The binder covers a surface made of a helix rich in nonpolar side chains, the edge of a neighbouring beta strand, and the loops beside them. This surface belongs to the target, a putative pterin-4-alpha-carbinolamine dehydratase from Acidimicrobiia.

Target sequence: MSPDNQRLLSDEEIAAALASSEFSGWARQGDKLCASFKFVDFSEAFGFMSRVALISERLFHHPEWSNVWSEVQIAITNHAAGGITELDLEFARQVNRLS

Starting minibinder, 94 residues: SRFSPGELEALKRELQRIPGDLAAVIQALLSRFPLRFDFDEIPVTREGLLGTARGAERMADFALAFADESDTASRTTARERLAEAAAIRERLEQ

Computed backbone of the complex, before any changes:
Amino acid sequence: MSPDNQRLLSDEEIAAALASSEFSGWARQGDKLCASFKFVDFSEAFGFMSRVALISERLFHHPEWSNVWSEVQIAITNHAAGGITELDLEFARQVNRLS
Amino acid sequence: SRFSPGELEALKRELQRIPGDLAAVIQALLSRFPLRFDFDEIPVTREGLLGTARGAERMADFALAFADESDTASRTTARERLAEAAAIRERLEQ
Repeated sequence: MSPDNQRLLSDEEIAAALASSEFSGWARQGDKLCASFKFVDFSEAFGFMSRVALISERLFHHPEWSNVWSEVQIAITNHAAGGITELDLEFARQVNRLS
Repeated sequence: SRFSPGELEALKRELQRIPGDLAAVIQALLSRFPLRFDFDEIPVTREGLLGTARGAERMADFALAFADESDTASRTTARERLAEAAAIRERLEQ
């Protein structure tokens, strides 16, 4: 499983993945996958962020992210590979399963 | 609401530093994550401040759970801010 985590996905592979409903809310922006999540207040937003942090530690794969009040913005890429890899898709998949 | 606009503004000023201090602790603990918090957009309403106080309590709980047992500085800060956030939450719930 892990050796392919450094292979860059082609534009076609990324588009095919993002067409699947399991990646709903995620979009490509350059070399990153990005999504925004909105909650009723800061408490719920931070609860979500705590769970994303645990996913990140389990995968050893960490996003760039920000929070303003009840909104969380997430961007992820494989910096070592220089772009989007299967590890980034797995991160997005697991984050979507939280909701 | 039991709170005047002036009282809510004063509570926002008290409260605003608490998640900021906790954000610094959390950013240090999660140093692999480029993470940004912005607390200037907190709604100055009882509900907004209450959500923020509850969120700060969650931040403190997370820091206590995530920090190594030997990291007494982070854990001390988290416990102090937890108590402060809880006190503000209790004032808002009355």

The binder pairs a short strand with the target's Trp65 and Asn67, while its helices meet the target's Phe42 and Phe46. All structures and binding outcomes here are computed predictions, not measurements. Each variant edits the working design, meaning the best binder so far.

## Variant 1: F62S

What happens when F62S puts serine in the binder's second helix?

The result is a large predicted loss. Binder Phe62 rests against the target's Phe46, Ser50 and Ala53, and the variant cannot be placed reliably. Serine is probably too small and polar to cover this patch.

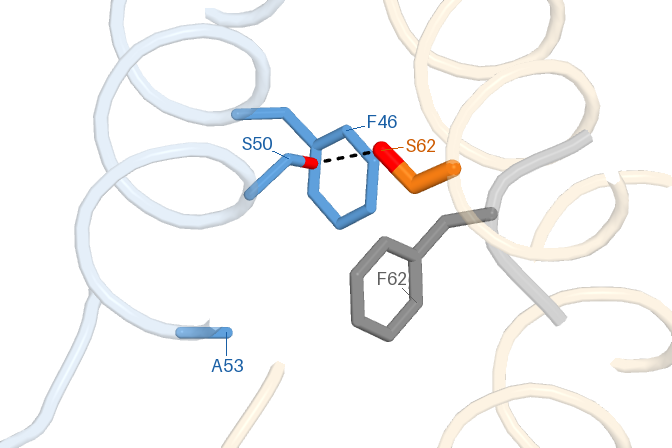
F62S beside target Phe46, Ser50 and Ala53, with the old side chain gray, the new one orange and target residues blue. Each close-up shows one of several predicted models, with close polar atoms joined by dashes; only those that persist from model to model count as bonds in the text.

## Variant 2: D38N

Does D38N, which removes a charge from the binder's strand, matter?

It brings a predicted gain and is kept. Both residues form a backbone hydrogen bond with target Asn67 and touch Val68. Binder Arg58 newly meets target Phe46, but the local contacts do not explain the gain.

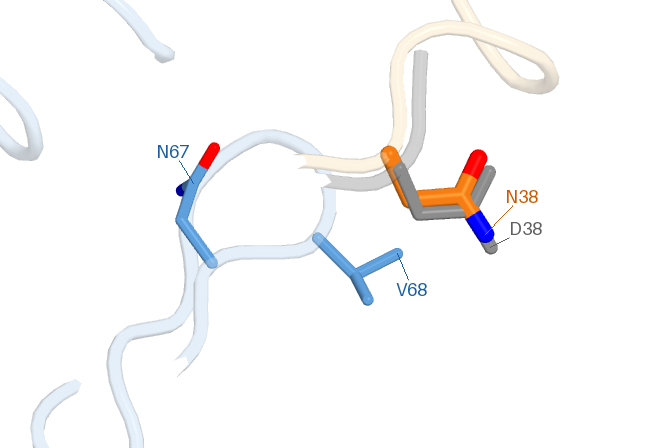
D38N beside target Asn67 and Val68.

## Variant 3: L30F, R36A, G51I

How do L30F in a loop, R36A in the strand and G51I in the second helix fare?

Together they give a large predicted loss. Binder Phe30 reaches target Glu57, but Ala36 loses the backbone bonds to target Trp65 and Asn67. Binder Ile51 trades a backbone bond with target Ser43 for contact with Asp41. Disturbed backbone pairing may be responsible, though no edit is isolated.

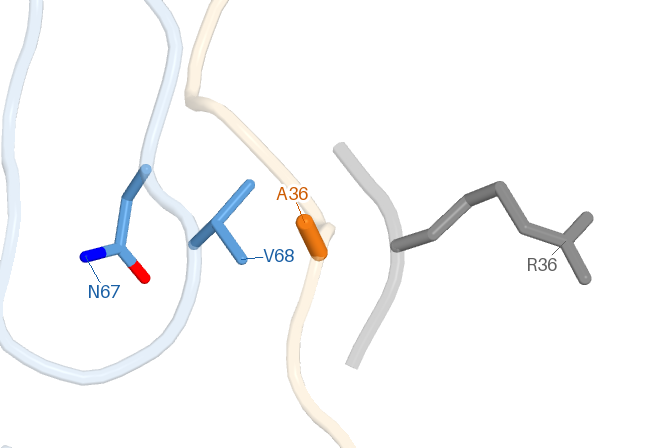
R36A near target Asn67 and Val68, with the old binder laid onto the new pose.

## Variant 4: G51N, T52I, R58L

What follows from G51N, T52I and R58L, all in the second helix?

A large loss is predicted. Binder Asn51 bonds to the backbone of target Phe42 and Ser43, and binder Ile52 settles against target Phe42 and Trp69. However, binder Leu58 gives up arginine's hydrogen bonds to target Ser43 and its salt bridge with Glu44. These losses may outweigh the added packing, but the edits cannot be separated.

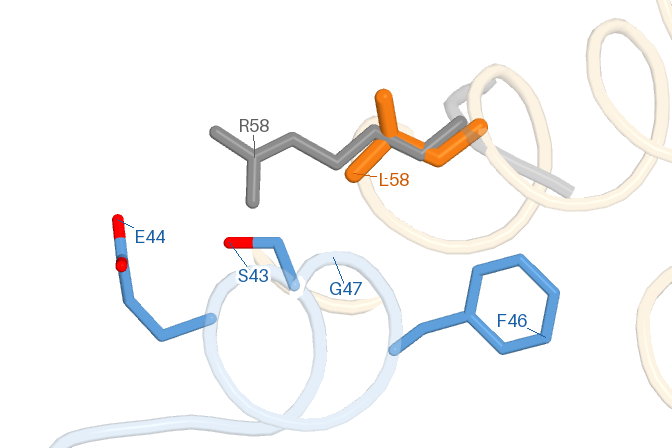
R58L beside target Ser43, Glu44, Phe46 and Gly47.

## Variant 5: R32V

How does the binder respond to the loop edit R32V?

It suffers a large predicted loss. Binder Arg32 lies against target Phe60 and His62, whereas valine makes no lasting contact. Packing on target Pro63 and Ser66 also disappears. Valine seems too short to reach the target's loop.

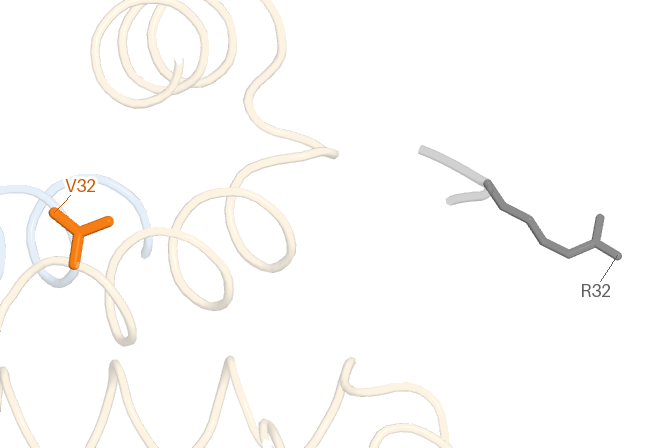
R32V, with the old binder laid onto the new pose and no target residue near enough to draw.

## Variant 6: P34L, R58S, M59S

What comes of combining the loop edit P34L with the helix edits R58S and M59S?

The predicted loss is large, and no dependable pose emerges. In the working design, binder Pro34 bonds to target Trp65, binder Arg58 to target Ser43 and Glu44, and binder Met59 covers target Phe42 and Phe46. Disrupting any of these could contribute.

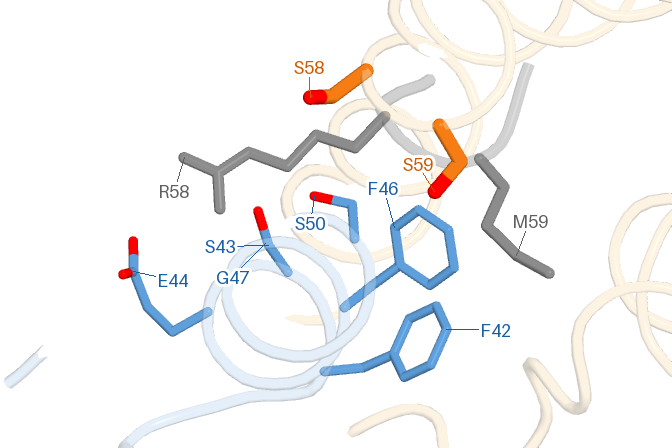
R58S and M59S near target Phe42, Ser43, Glu44 and Phe46, with the variant laid onto the earlier pose.

## Variant 7: F33S

What does F33S do by removing a ring from a binder loop?

It yields a predicted gain and joins the working design. Binder Phe33 touches target His62, Pro63 and Trp65, while serine keeps only Trp65. Binder Leu30 now meets target Ala53, and binder Phe37 leaves target Phe42. The smaller residue may let the loop settle better.

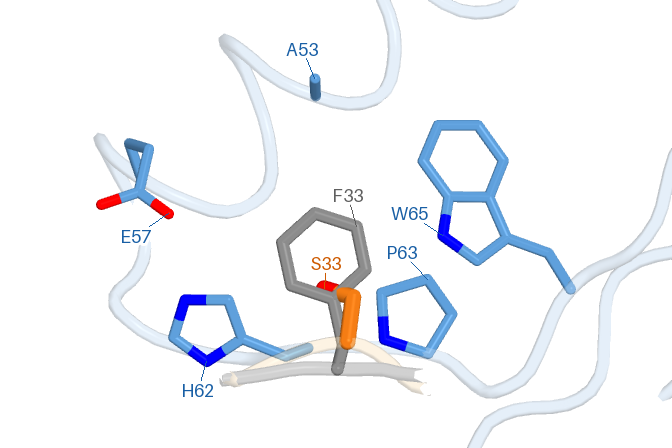
F33S among target Ala53, His62, Pro63 and Trp65.

## Variant 8: E9R, P19L, E41K

Do E9R and P19L in the first helix, with E41K in a loop, change anything?

A gain is predicted, and all three are carried forward. Binder Leu19 reaches target Phe42, which proline did not. Binder position 9 stays off the interface, and Lys41 touches target Val68 as glutamate did. Binder Ile42 also picks up target Trp69. Extra nonpolar packing is a plausible cause, though no single edit can be credited.

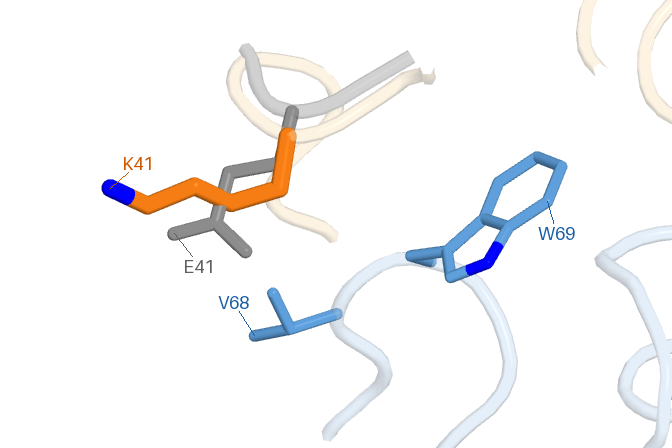
E41K beside target Val68 and Trp69.

## Variant 9: P34N

What is the effect of P34N, just before the binder's strand?

Predicted binding is about level, so proline stays. Asparagine keeps the contact with target Glu64 and the backbone bond to Trp65. Unlike proline it has a backbone NH, and a bond to target Pro63 appears, without evident benefit.

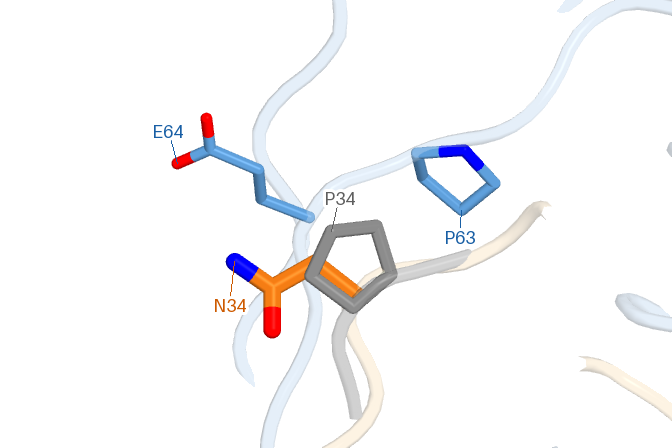
P34N beside target Pro63 and Glu64.

## Variant 10: P34Y

How does the bulkier P34Y compare?

It gives neither a predicted gain nor a loss and is not kept. Tyrosine makes the same contacts as asparagine, while binder Ser33 leaves target Trp65. This position appears to work mainly through its backbone.

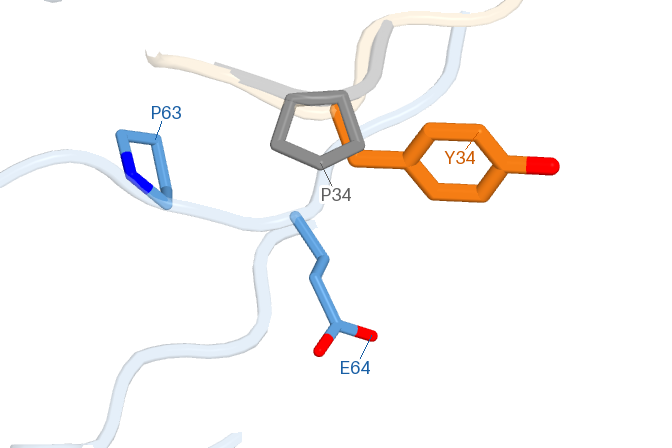
P34Y beside target Pro63 and Glu64.

## Variant 11: F39L

What does F39L do in the loop after the strand?

It causes a predicted loss. Binder Phe39 lies against target Phe42, but leucine holds no steady contact, and binder Ile42 loses target Trp69. The ring's shape probably matters beyond its hydrophobicity.

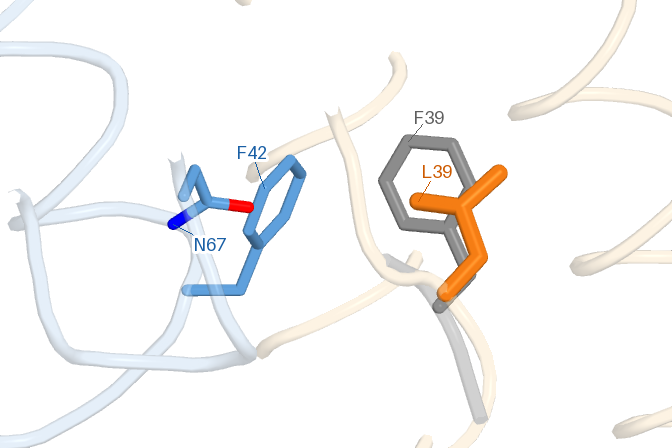
F39L near target Phe42 and Asn67.

## Variant 12: R58Q

What happens when R58Q removes a charge from the second helix?

The prediction barely moves, and arginine stays. Glutamine preserves the hydrogen bonds to target Ser43 and adds contact with Phe46. Hydrogen bonding may count for more here than charge.

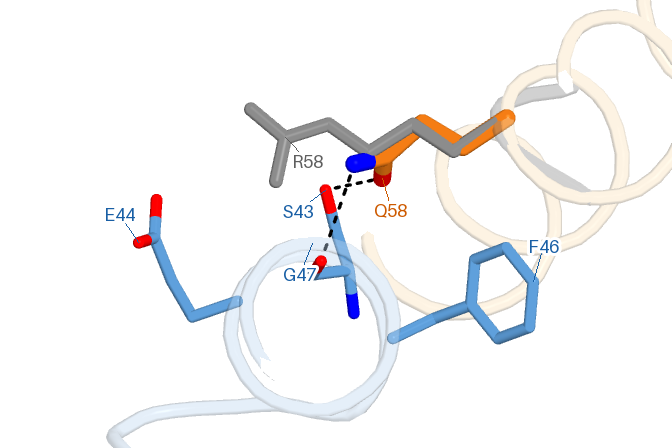
R58Q beside target Ser43, Glu44 and Phe46.

## Variant 13: R36I

How does the strand take R36I?

Predicted binding holds steady, and the working design is unchanged. Both backbone bonds to target Trp65 and Asn67 survive. Isoleucine suits beta strands, which may help preserve the pairing.

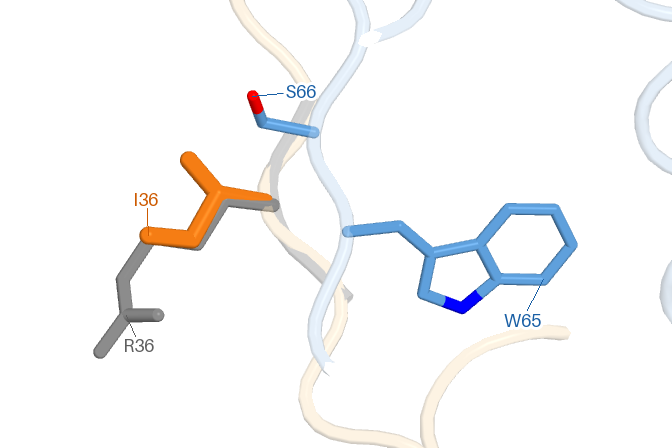
R36I beside target Trp65 and Ser66.

## Variant 14: R32Y

What results when R32Y puts a ring in the binder's loop?

The outcome is a predicted tie, so arginine remains. Tyrosine also covers target Phe60 and His62, while binder Ser33 swaps packing on target Trp65 for hydrogen bonds to it and Pro63, and touches His62. Taken with valine, this suggests that reach matters more than charge.

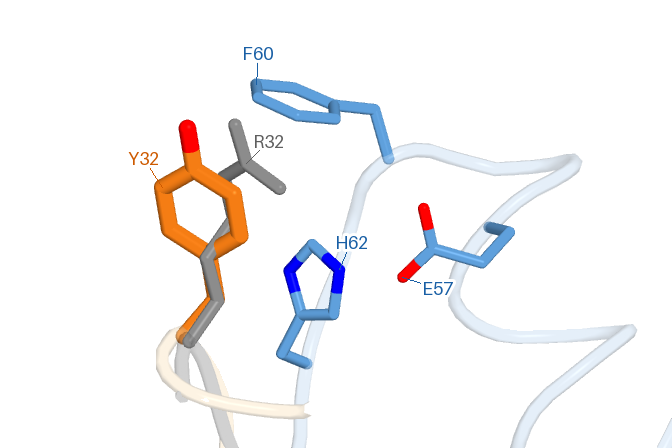
R32Y beside target Glu57, Phe60 and His62.

## Variant 15: R58K

Does R58K, which keeps the positive charge, make a difference?

Little change is predicted, and lysine is not adopted. It retains the bonds to target Ser43 and forms a salt bridge with Glu44 that arginine lacks in the current working design. That bridge apparently adds little.

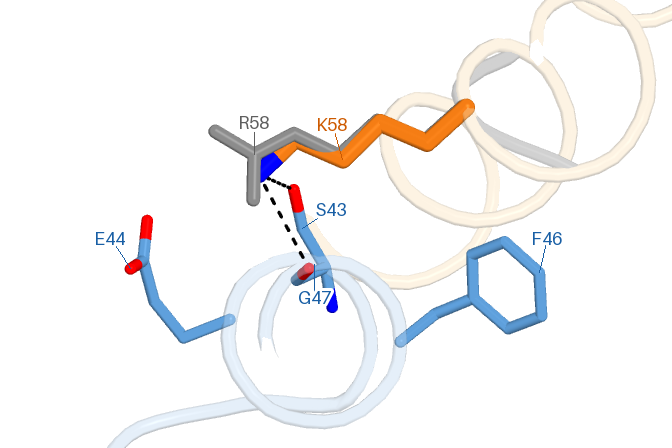
R58K beside target Ser43 and Glu44.

## Variant 16: F39W, A56F, R58H

How do the loop edit F39W and the helix edits A56F and R58H combine?

They produce a large predicted loss. Binder His58 keeps the bonds to target Ser43, but Trp39 leaves target Phe42 as binder Phe56 presses onto it. Binder Leu19 also loses that ring, and binder Ile26 and Phe37 lose target Phe46. Crowding is a possible cause, with no one edit singled out.

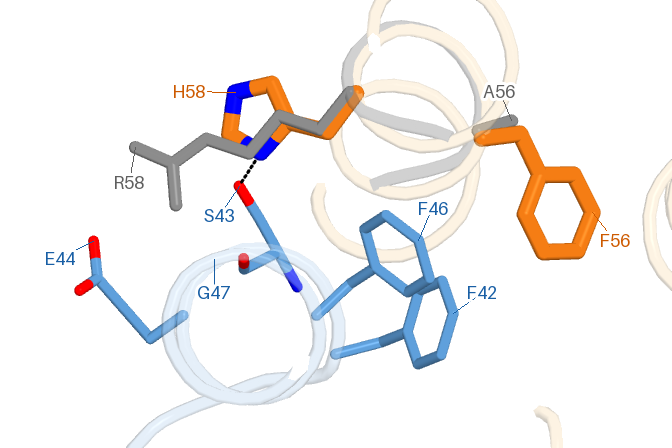
R58H and A56F near target Phe42, Ser43 and Phe46.

## Variant 17: S33F

What happens when S33F restores the loop's original ring?

A predicted loss follows. Phenylalanine regains target His62 and Pro63, but binder Leu30 loses target Ala53. This mirrors variant 7 and suggests that the ring hinders its neighbour's fit, despite touching more of the target itself.

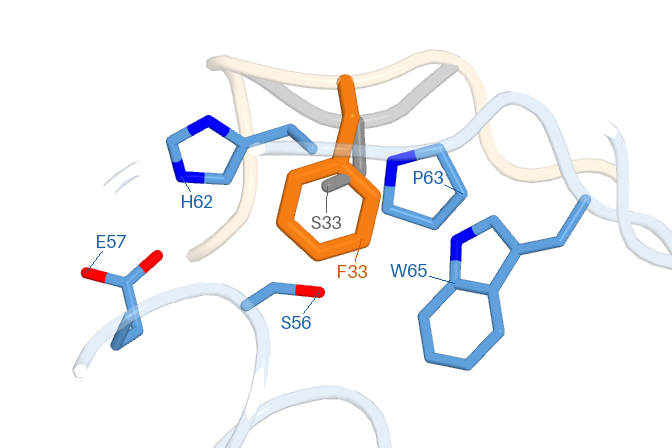
S33F among target His62, Pro63 and Trp65.

## Variant 18: L19W, M59F, F66S

Where do the helix edits L19W, M59F and F66S lead?

They lead to a large predicted loss, with no reliable placement. In the working design, binder Leu19 and Met59 share target Phe42, Met59 also meets target Phe46, and binder Phe66 touches target Glu57. Added bulk, the missing ring or both could be responsible.

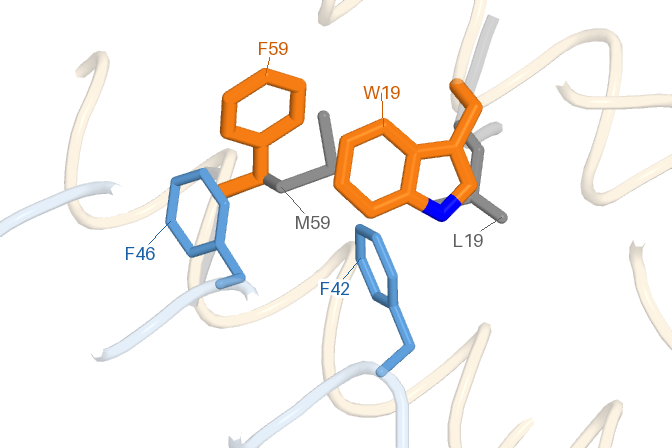
M59F and L19W near target Phe42 and Phe46.

## What the target wants

The best design is variant 8, carrying E9R, P19L, F33S, D38N and E41K. It shows a large predicted gain over the start and a confidently modelled interface.

Final sequence: SRFSPGELRALKRELQRILGDLAAVIQALLSRSPLRFNFDKIPVTREGLLGTARGAERMADFALAFADESDTASRTTARERLAEAAAIRERLEQ

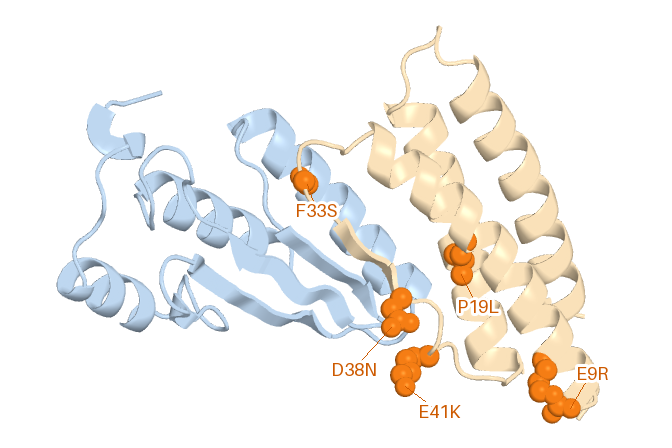
The final complex, with the target pale blue, the binder pale orange and side chains that differ from the start as orange spheres.

The predictions favor backbone pairing from binder positions 34, 36 and 38 to target Trp65 and Asn67. Side chains at 34 and 36 can vary while that pairing holds, and 38 prefers asparagine to aspartate.

They also favor nonpolar cover for the target helix from binder Leu19, Ile26, Leu30, Phe37, Phe39, Met59 and Phe62, with single edits supporting phenylalanine at 39 and 62. Binder position 32 suits a long or aromatic side chain, 33 suits small serine, and 58 suits a hydrogen-bond partner for target Ser43, such as arginine, glutamine or lysine.

The predictions disfavor shrinking binder positions 32, 39 or 62 and restoring phenylalanine at 33. Less certainly, because the evidence comes from combined edits, they also disfavor replacing binder Gly51 or crowding larger rings around target Phe42.